Substitutions in a nanobody against Pam3 plug gp18 domain-containing protein

The target is cyanophage baseplate Pam3 plug gp18 domain-containing protein, from Alcaligenaceae: MIEITLKAGSANAHQRFTQRLGDNLLEFRVNYLAYQEVPLWVLDIYRDGAPVALGLGLNSGAVMTEGYNLPDDIGRLIFVGAEATLDNLGKDNHLVWLPA

Starting nanobody, numbered sequentially along its chain: QVQLVEYGGGSVQAGGYLRLSCVASGSTFDILYMGWYRQAPGKERELVASILIVGLTAYADSVKGRFTISRDNAKNTVYLQMNSLKPEDTAVYYCAALLESDLTPDYWGQGTQVTVSS

Backbone model:
Amino acid sequence: MIEITLKAGSANAHQRFTQRLGDNLLEFRVNYLAYQEVPLWVLDIYRDGAPVALGLGLNSGAVMTEGYNLPDDIGRLIFVGAEATLDNLGKDNHLVWLPA
Amino acid sequence: QVQLVEYGGGSVQAGGYLRLSCVASGSTFDILYMGWYRQAPGKERELVASILIVGLTAYADSVKGRFTISRDNAKNTVYLQMNSLKPEDTAVYYCAALLESDLTPDYWGQGTQVTVSS
């Protein structure tokens, strides 16, 4: 199990980084979509420039967790903790990877 | 099948303290996530505090610095130490759990009443 570090605030509203998950080196793109009816953080994942998973909403709070099965036996992502806001991402909530 | 049972609820005066515990039974798998939620009359259920099996914690802003969550993985038990209680903390407190093996089911306890009088 690995926590994937996320950064909060308007300066990090469009962040990208690489993260090793097992034998996979992945690029994470995390964007705060302020123009939506309900603003939210969205995650896109790439491997070698090809999409692995797109449009994953980071939802939690009143809902215990949101979970996503990744393809190619990469594993599962879960998002837990307080409902994500622009300013609390990665502080009161955690993106966590579970190996396959 | 997992059963969650909450203990430690009751009535206290403002400024007092309570310690809640939640015991999980009936699972052969590790409990990935345990958390405390609360619901006051006429309000939506809200997260109070949560803890992952690896010890990562999260707290609602309204309880930071006053409440502490901890867990004993050997006993499948989560604790909530509630200090400096306020009337606004009055609610039914629910234990919740997510198993590593389960993709969908959320497990909830029956709840325990906490009442804080001024």

All structures and binding effects described here are computed, and none has been measured.

1. Would L32F, in the binder's CDR1, help or hurt the predicted interaction with the target? Neither, really. Leu32 lies against target Met1 and Leu98, while the larger Phe32 keeps target Leu98 and trades Met1 for Ile78. One hydrophobic contact seems to make up for another, and the starting design remains the baseline.

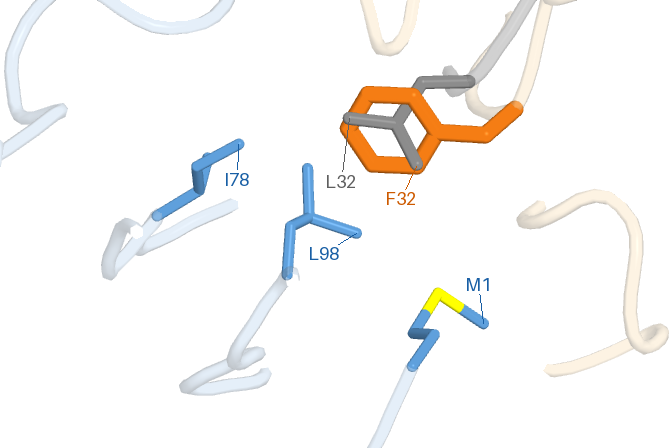
L32F with target Met1, Ile78 and Leu98, showing the old side chain in gray, the new one in orange and target residues in blue. Only one of the repeated predictions is pictured each time, with dashes for its possible hydrogen bonds; some don't hold up in repeat predictions, and the text doesn't count them.

2. Is the modelled interaction likely to be reinforced by Y33E, T57I and A58S together? No, likely badly undermined. In the baseline, Tyr33 covers target Met64 and Val80, Thr57 makes a backbone hydrogen bond to target His94, and Ala58 meets target Asp92. The variant cannot be placed reliably. A charge on that hydrophobic patch may be costly, but no single substitution can be blamed.

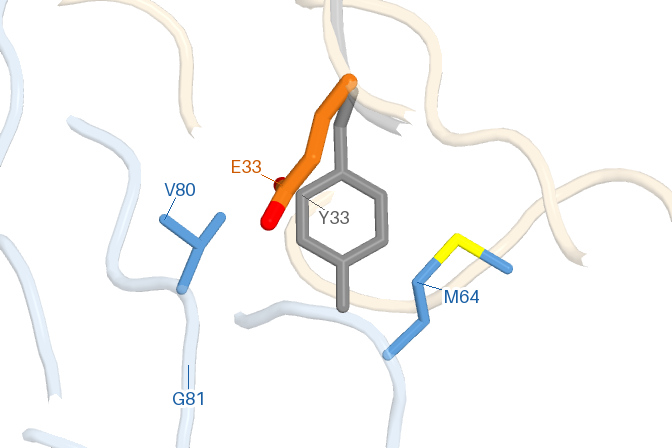
Y33E laid onto the earlier design's pose, with target Met64, Val80 and Gly81.

3. Is T57Q, in CDR2, bad news for predicted binding? Yes, very bad news. Thr57 bonds to target His94 through its backbone, which glutamine could also do, yet no dependable complex emerges. Threonine's branched side chain may help hold that backbone in position.

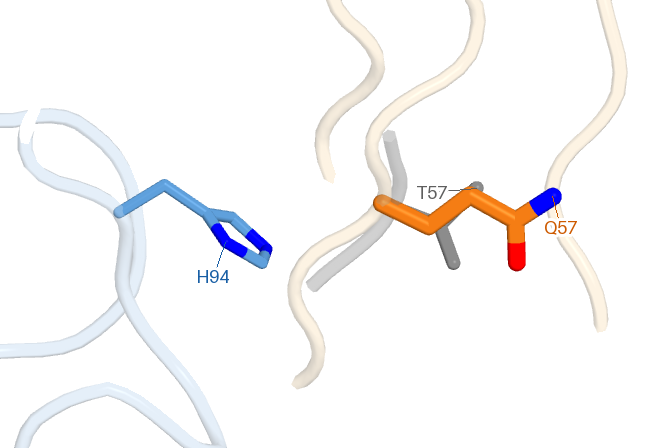
T57Q beside target His94.

4. Would L32I help or hurt the computed interaction? Help, and greatly. Ile32 touches target Met1 and Leu98 as leucine does, while the binder's own Leu98 gains target Met64 and binder Leu103 gains target Leu98. Branching nearer the backbone may seat the neighboring CDR3 better. L32I enters the baseline.

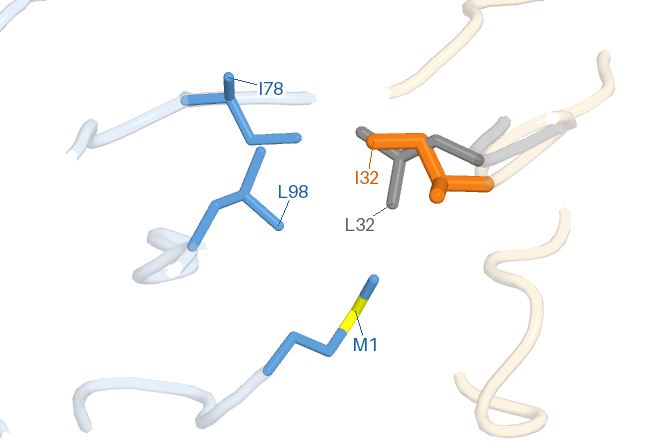
L32I with target Met1, Ile78 and Leu98.

5. Is the predicted interaction likely to be reinforced by L98R, in the binder's CDR3? No, likely severely undermined. Binder Leu98 rests on target Met64 and Thr65, and with arginine there the model finds no convincing fit. A long, charged side chain probably suits this largely nonpolar spot poorly.

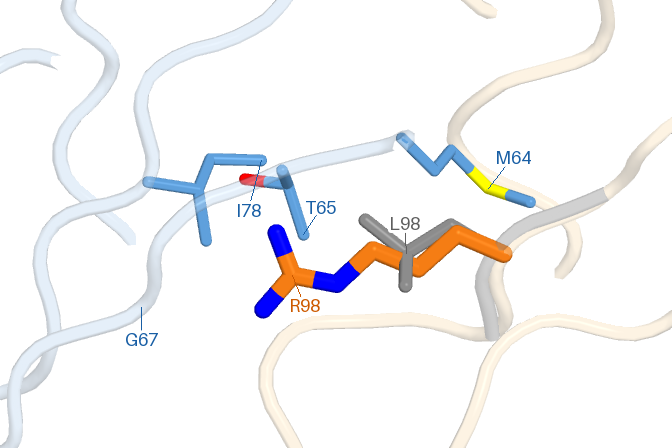
L98R laid onto the earlier design's pose, with target Met64, Thr65, Gly67 and Ile78.

6. Is T104S, in CDR3, bad news for modelled binding? Yes, very bad news. The substitution removes only a methyl group, and neither threonine nor serine stays in contact with the target. The contacts do not explain this result.

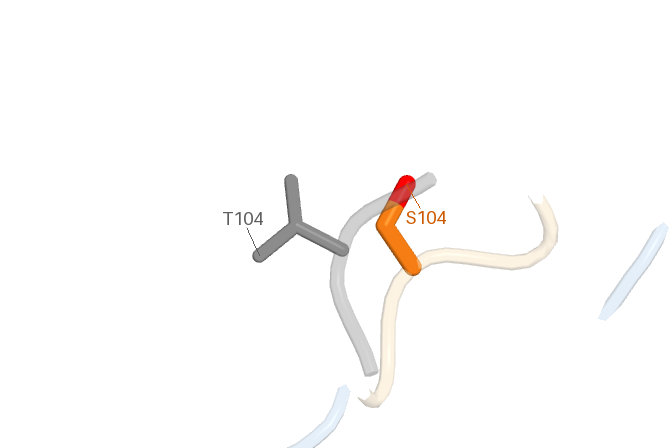
T104S, with no target residue near enough to be drawn.

7. Would Y33R, V54N and Y107W together help or hurt the predicted interaction? Hurt, heavily. In the baseline, Tyr33 sits on target Met64 and Val80, Val54 meets target Met1, and Tyr107 grazes target Met64. The variant has no trustworthy placement. Charge at binder position 33 is again a suspect, though this trial does not isolate it.

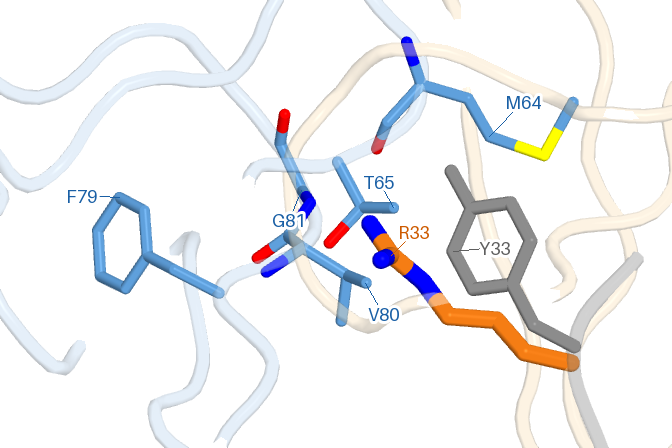
Y33R laid onto the earlier design's pose, with target Met64, Thr65, Phe79, Val80 and Gly81.

8. Is the computed interaction likely to be reinforced by Y59I, A97I and D106M? No, likely much undermined. Binder Tyr59 brushes target Ala82 and Asp92, whereas Ile59 brushes only Asp92. Ile97 loses alanine's faint touch on target Met64, and Met106 just reaches target Thr65, where aspartate has no lasting contact. Elsewhere, binder Tyr33, Leu52 and Leu56 lose target Met64, Val80 and His94, respectively, which suggests that the combination shifts the binder.

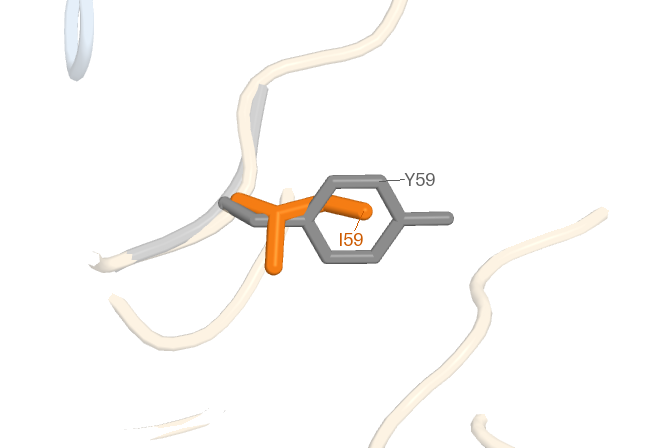
Y59I, with the old binder laid onto the new pose and no target residue near enough to be drawn.

9. Is S50G, in CDR2, bad news for predicted binding? No, it's good news. Ser50 skims target Gly81. Glycine makes no lasting contact, but binder Tyr59 gains a backbone hydrogen bond to target Asp92, while binder Leu98 loses target Met64. Removing the side chain may let CDR2 settle more favorably. S50G joins L32I in the baseline.

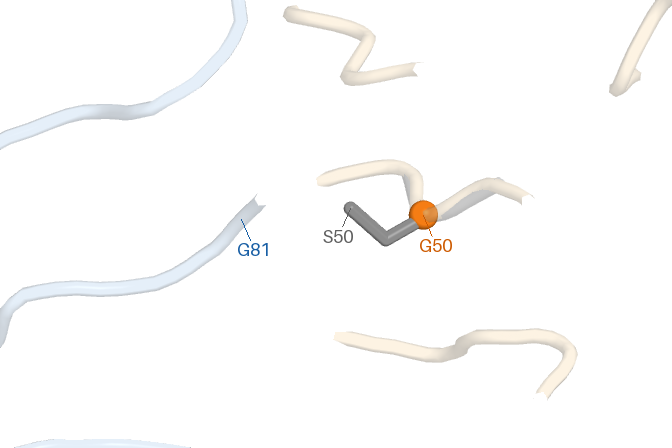
S50G beside target Gly81.

10. Would I32F help or hurt the modelled interaction? Hurt, by a wide margin. The ring keeps target Met1 but exchanges target Leu98 for Ile78. Binder Leu98 moves from target Thr65 to Met64, and binder Glu100 loses its salt bridge and backbone hydrogen bond to target Arg76. Since phenylalanine roughly matches leucine in trial 1, isoleucine's advantage probably lies in its shape more than its size.

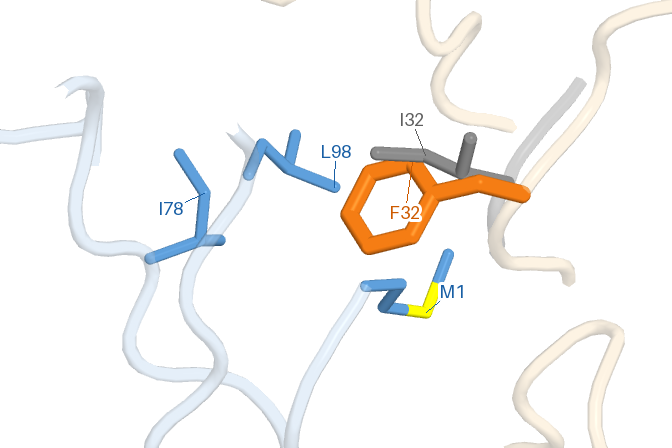
I32F with target Met1, Ile78 and Leu98.

11. Is the predicted interaction likely to be reinforced by V54N, A58S and T104S? Yes, likely reinforced. Asn54 keeps valine's contact with target Met1, and position 104 still has no steady partner. Where Ala58 simply rests on target Asp92, Ser58 also meets target Gly81 and hydrogen bonds to target His94 and the Asp92 backbone. Binder Leu47 gains target Gly61, and binder Pro105 replaces Asp106 against target Met64. The new hydroxyl at 58 is a plausible cause, but is not tested alone. All three substitutions enter the baseline, including T104S despite trial 6.

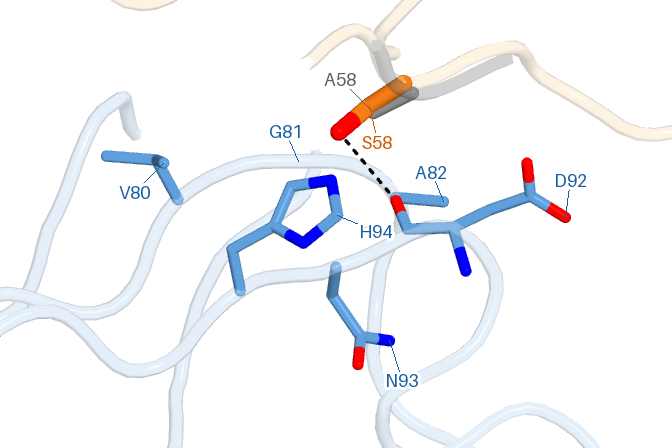
A58S with target Val80, Gly81, Ala82, Asp92, Asn93 and His94.

12. Is L56I, in CDR2, bad news for computed binding? Yes, very bad news. Both isomers touch target Glu3 and His94, so the local contacts explain little. Binder Leu52 gains target Val96, but binder Leu47 loses target Gly61 and binder Pro105 loses target Met64, hinting that the altered branching tilts the binder.

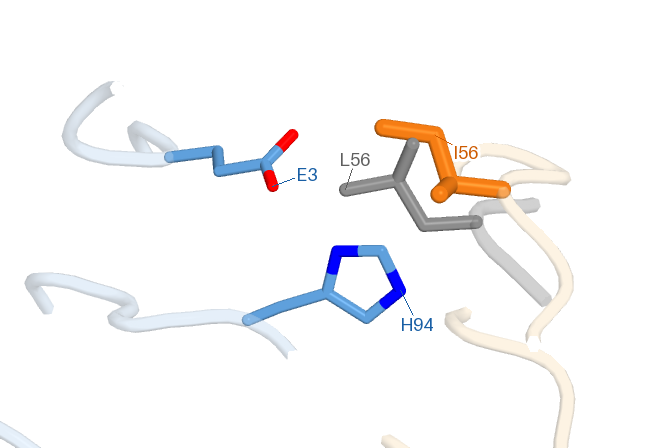
L56I with target Glu3 and His94.

13. Would P105R, in CDR3, help or hurt the predicted interaction? Hurt, sharply. Pro105 presses against target Met64, whereas arginine finds no steady partner. Binder Tyr37 and Ala96 also lose that methionine, and binder Leu47 loses target Gly61. The compact, rigid proline may organize a hydrophobic pocket around Met64.

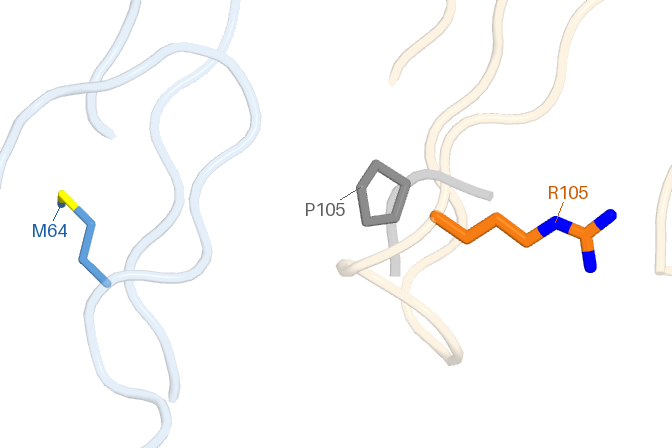
P105R beside target Met64.

14. Is the modelled interaction likely to be reinforced by Y33G, in CDR1? No, likely deeply undermined. Glycine gives up the ring's contacts with target Met64 and Val80, and binder Leu47, Leu52 and Leu103 lose target Gly61, His94 and Arg76, respectively. No charge is introduced here, so losing the large aromatic side chain appears costly in itself.

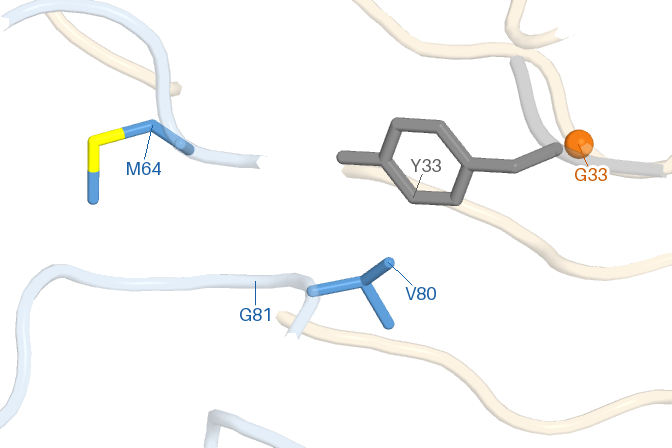
Y33G with target Met64, Val80 and Gly81.

15. Is L98F in the binder bad news for predicted binding? Yes, very bad news. Phenylalanine retains leucine's contact with target Thr65 and adds target Ile78, but binder Leu103 loses Ile78 and binder Leu47 loses target Gly61. The ring may be crowding out a neighbor that already fits well.

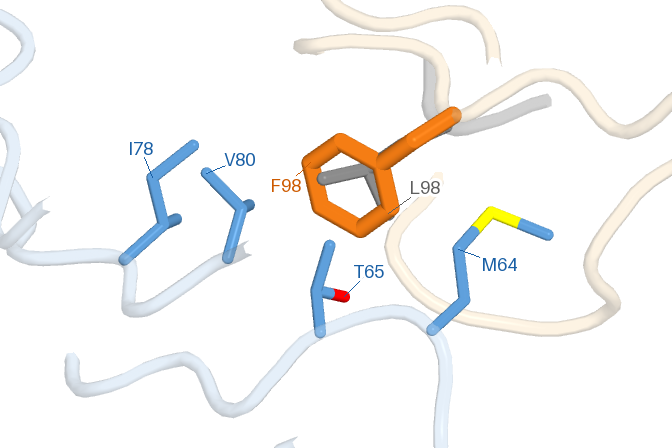
L98F with target Met64, Thr65, Ile78 and Val80.

16. Would L98E in the binder help or hurt the computed interaction? Hurt, severely. Leucine lies against target Thr65, while the glutamate variant yields no reliable complex. Taken with L98R, this suggests that the site accommodates neither sign of charge.

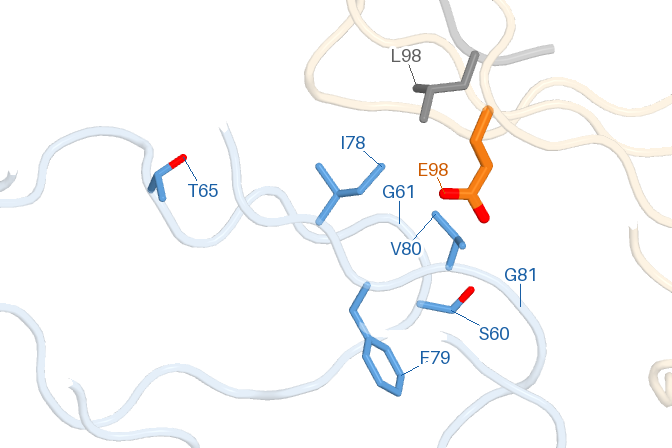
L98E with target residues including Gly61, Thr65, Ile78 and Val80.

17. Is the predicted interaction likely to be reinforced by P105L? No, likely undermined. Leucine gives up proline's contact with target Met64 and only grazes target Thr65. Binder Glu100 gains packing against target Arg76, but binder Ile32, Tyr37 and Leu47 lose target Leu98, Met64 and Gly61, respectively. The setback is smaller than with arginine, yet hydrophobicity alone does not seem to replace proline's shape.

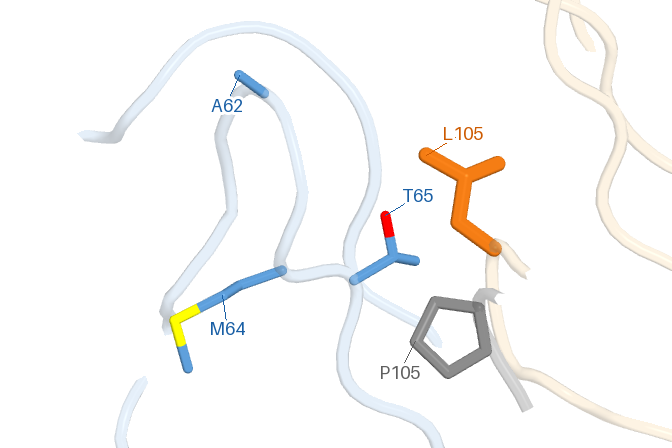
P105L with target Ala62, Met64 and Thr65.

18. Are Y33N, Y59R and L98V together bad news for modelled binding? Yes, very bad news. In the baseline, Tyr33 covers target Met64 and Val80, the Tyr59 backbone bonds to target Asp92, and binder Leu98 meets target Thr65. The variant's position on the target is uncertain. Losing Tyr33 could be enough, judging by Y33G, but the three effects cannot be separated.

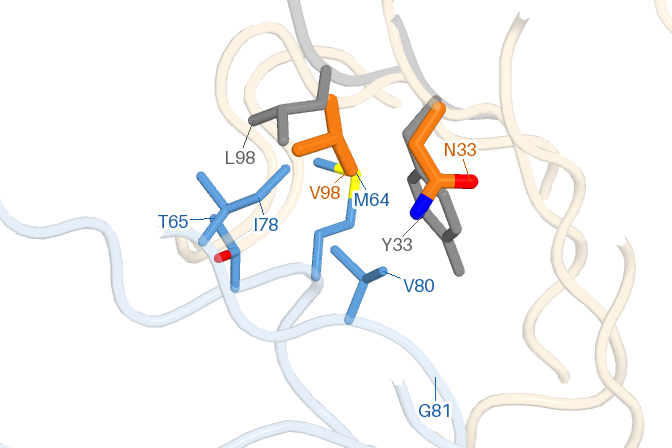
Y33N and L98V laid onto the earlier design's pose, with target Met64, Thr65, Ile78, Val80 and Gly81.

The best design, predicted to bind far better than the start, carries L32I, S50G, V54N, A58S and T104S: QVQLVEYGGGSVQAGGYLRLSCVASGSTFDIIYMGWYRQAPGKERELVAGILINGLTSYADSVKGRFTISRDNAKNTVYLQMNSLKPEDTAVYYCAALLESDLSPDYWGQGTQVTVSS

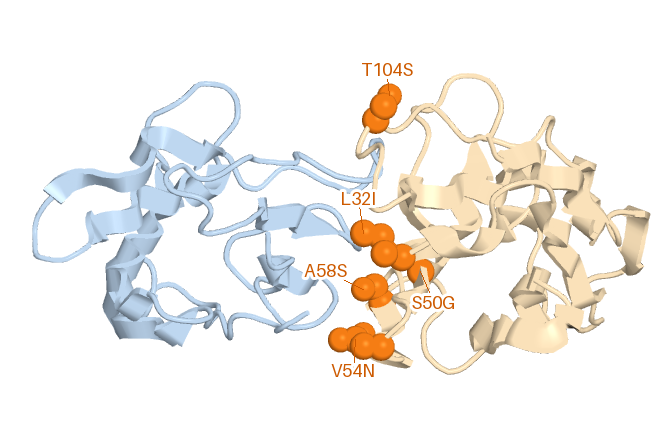
The whole final complex, with the target in pale blue, the binder in pale orange and side chains that differ from the start as orange spheres.

The predictions favor a binder that surrounds target Met64 with aromatic and compact nonpolar side chains: Tyr33, Tyr37, Ala96, Pro105 and Trp108, with Tyr33 also covering target Val80. Nearby, they favor aliphatic residues, with Ile32 on target Met1 and Leu98, binder Leu98 on target Thr65, and Leu103 on target Arg76, Ile78 and Leu98.

Around target Asp92 and His94, the favored contacts are more polar. They include backbone hydrogen bonds from binder Thr57 and Tyr59, a small hydroxyl side chain at 58, and a salt bridge from binder Lys64. In the same CDR, leucine is preferred over isoleucine at 56, threonine over glutamine at 57, and glycine over serine at 50.

The predictions disfavor removing the ring at binder position 33, placing charge or phenylalanine at 98, exchanging Ile32 for phenylalanine, and replacing Pro105 with arginine or leucine. Exact shape appears to matter as much as chemical class, since the same change from leucine to isoleucine greatly improves predicted binding at 32 and greatly weakens it at 56.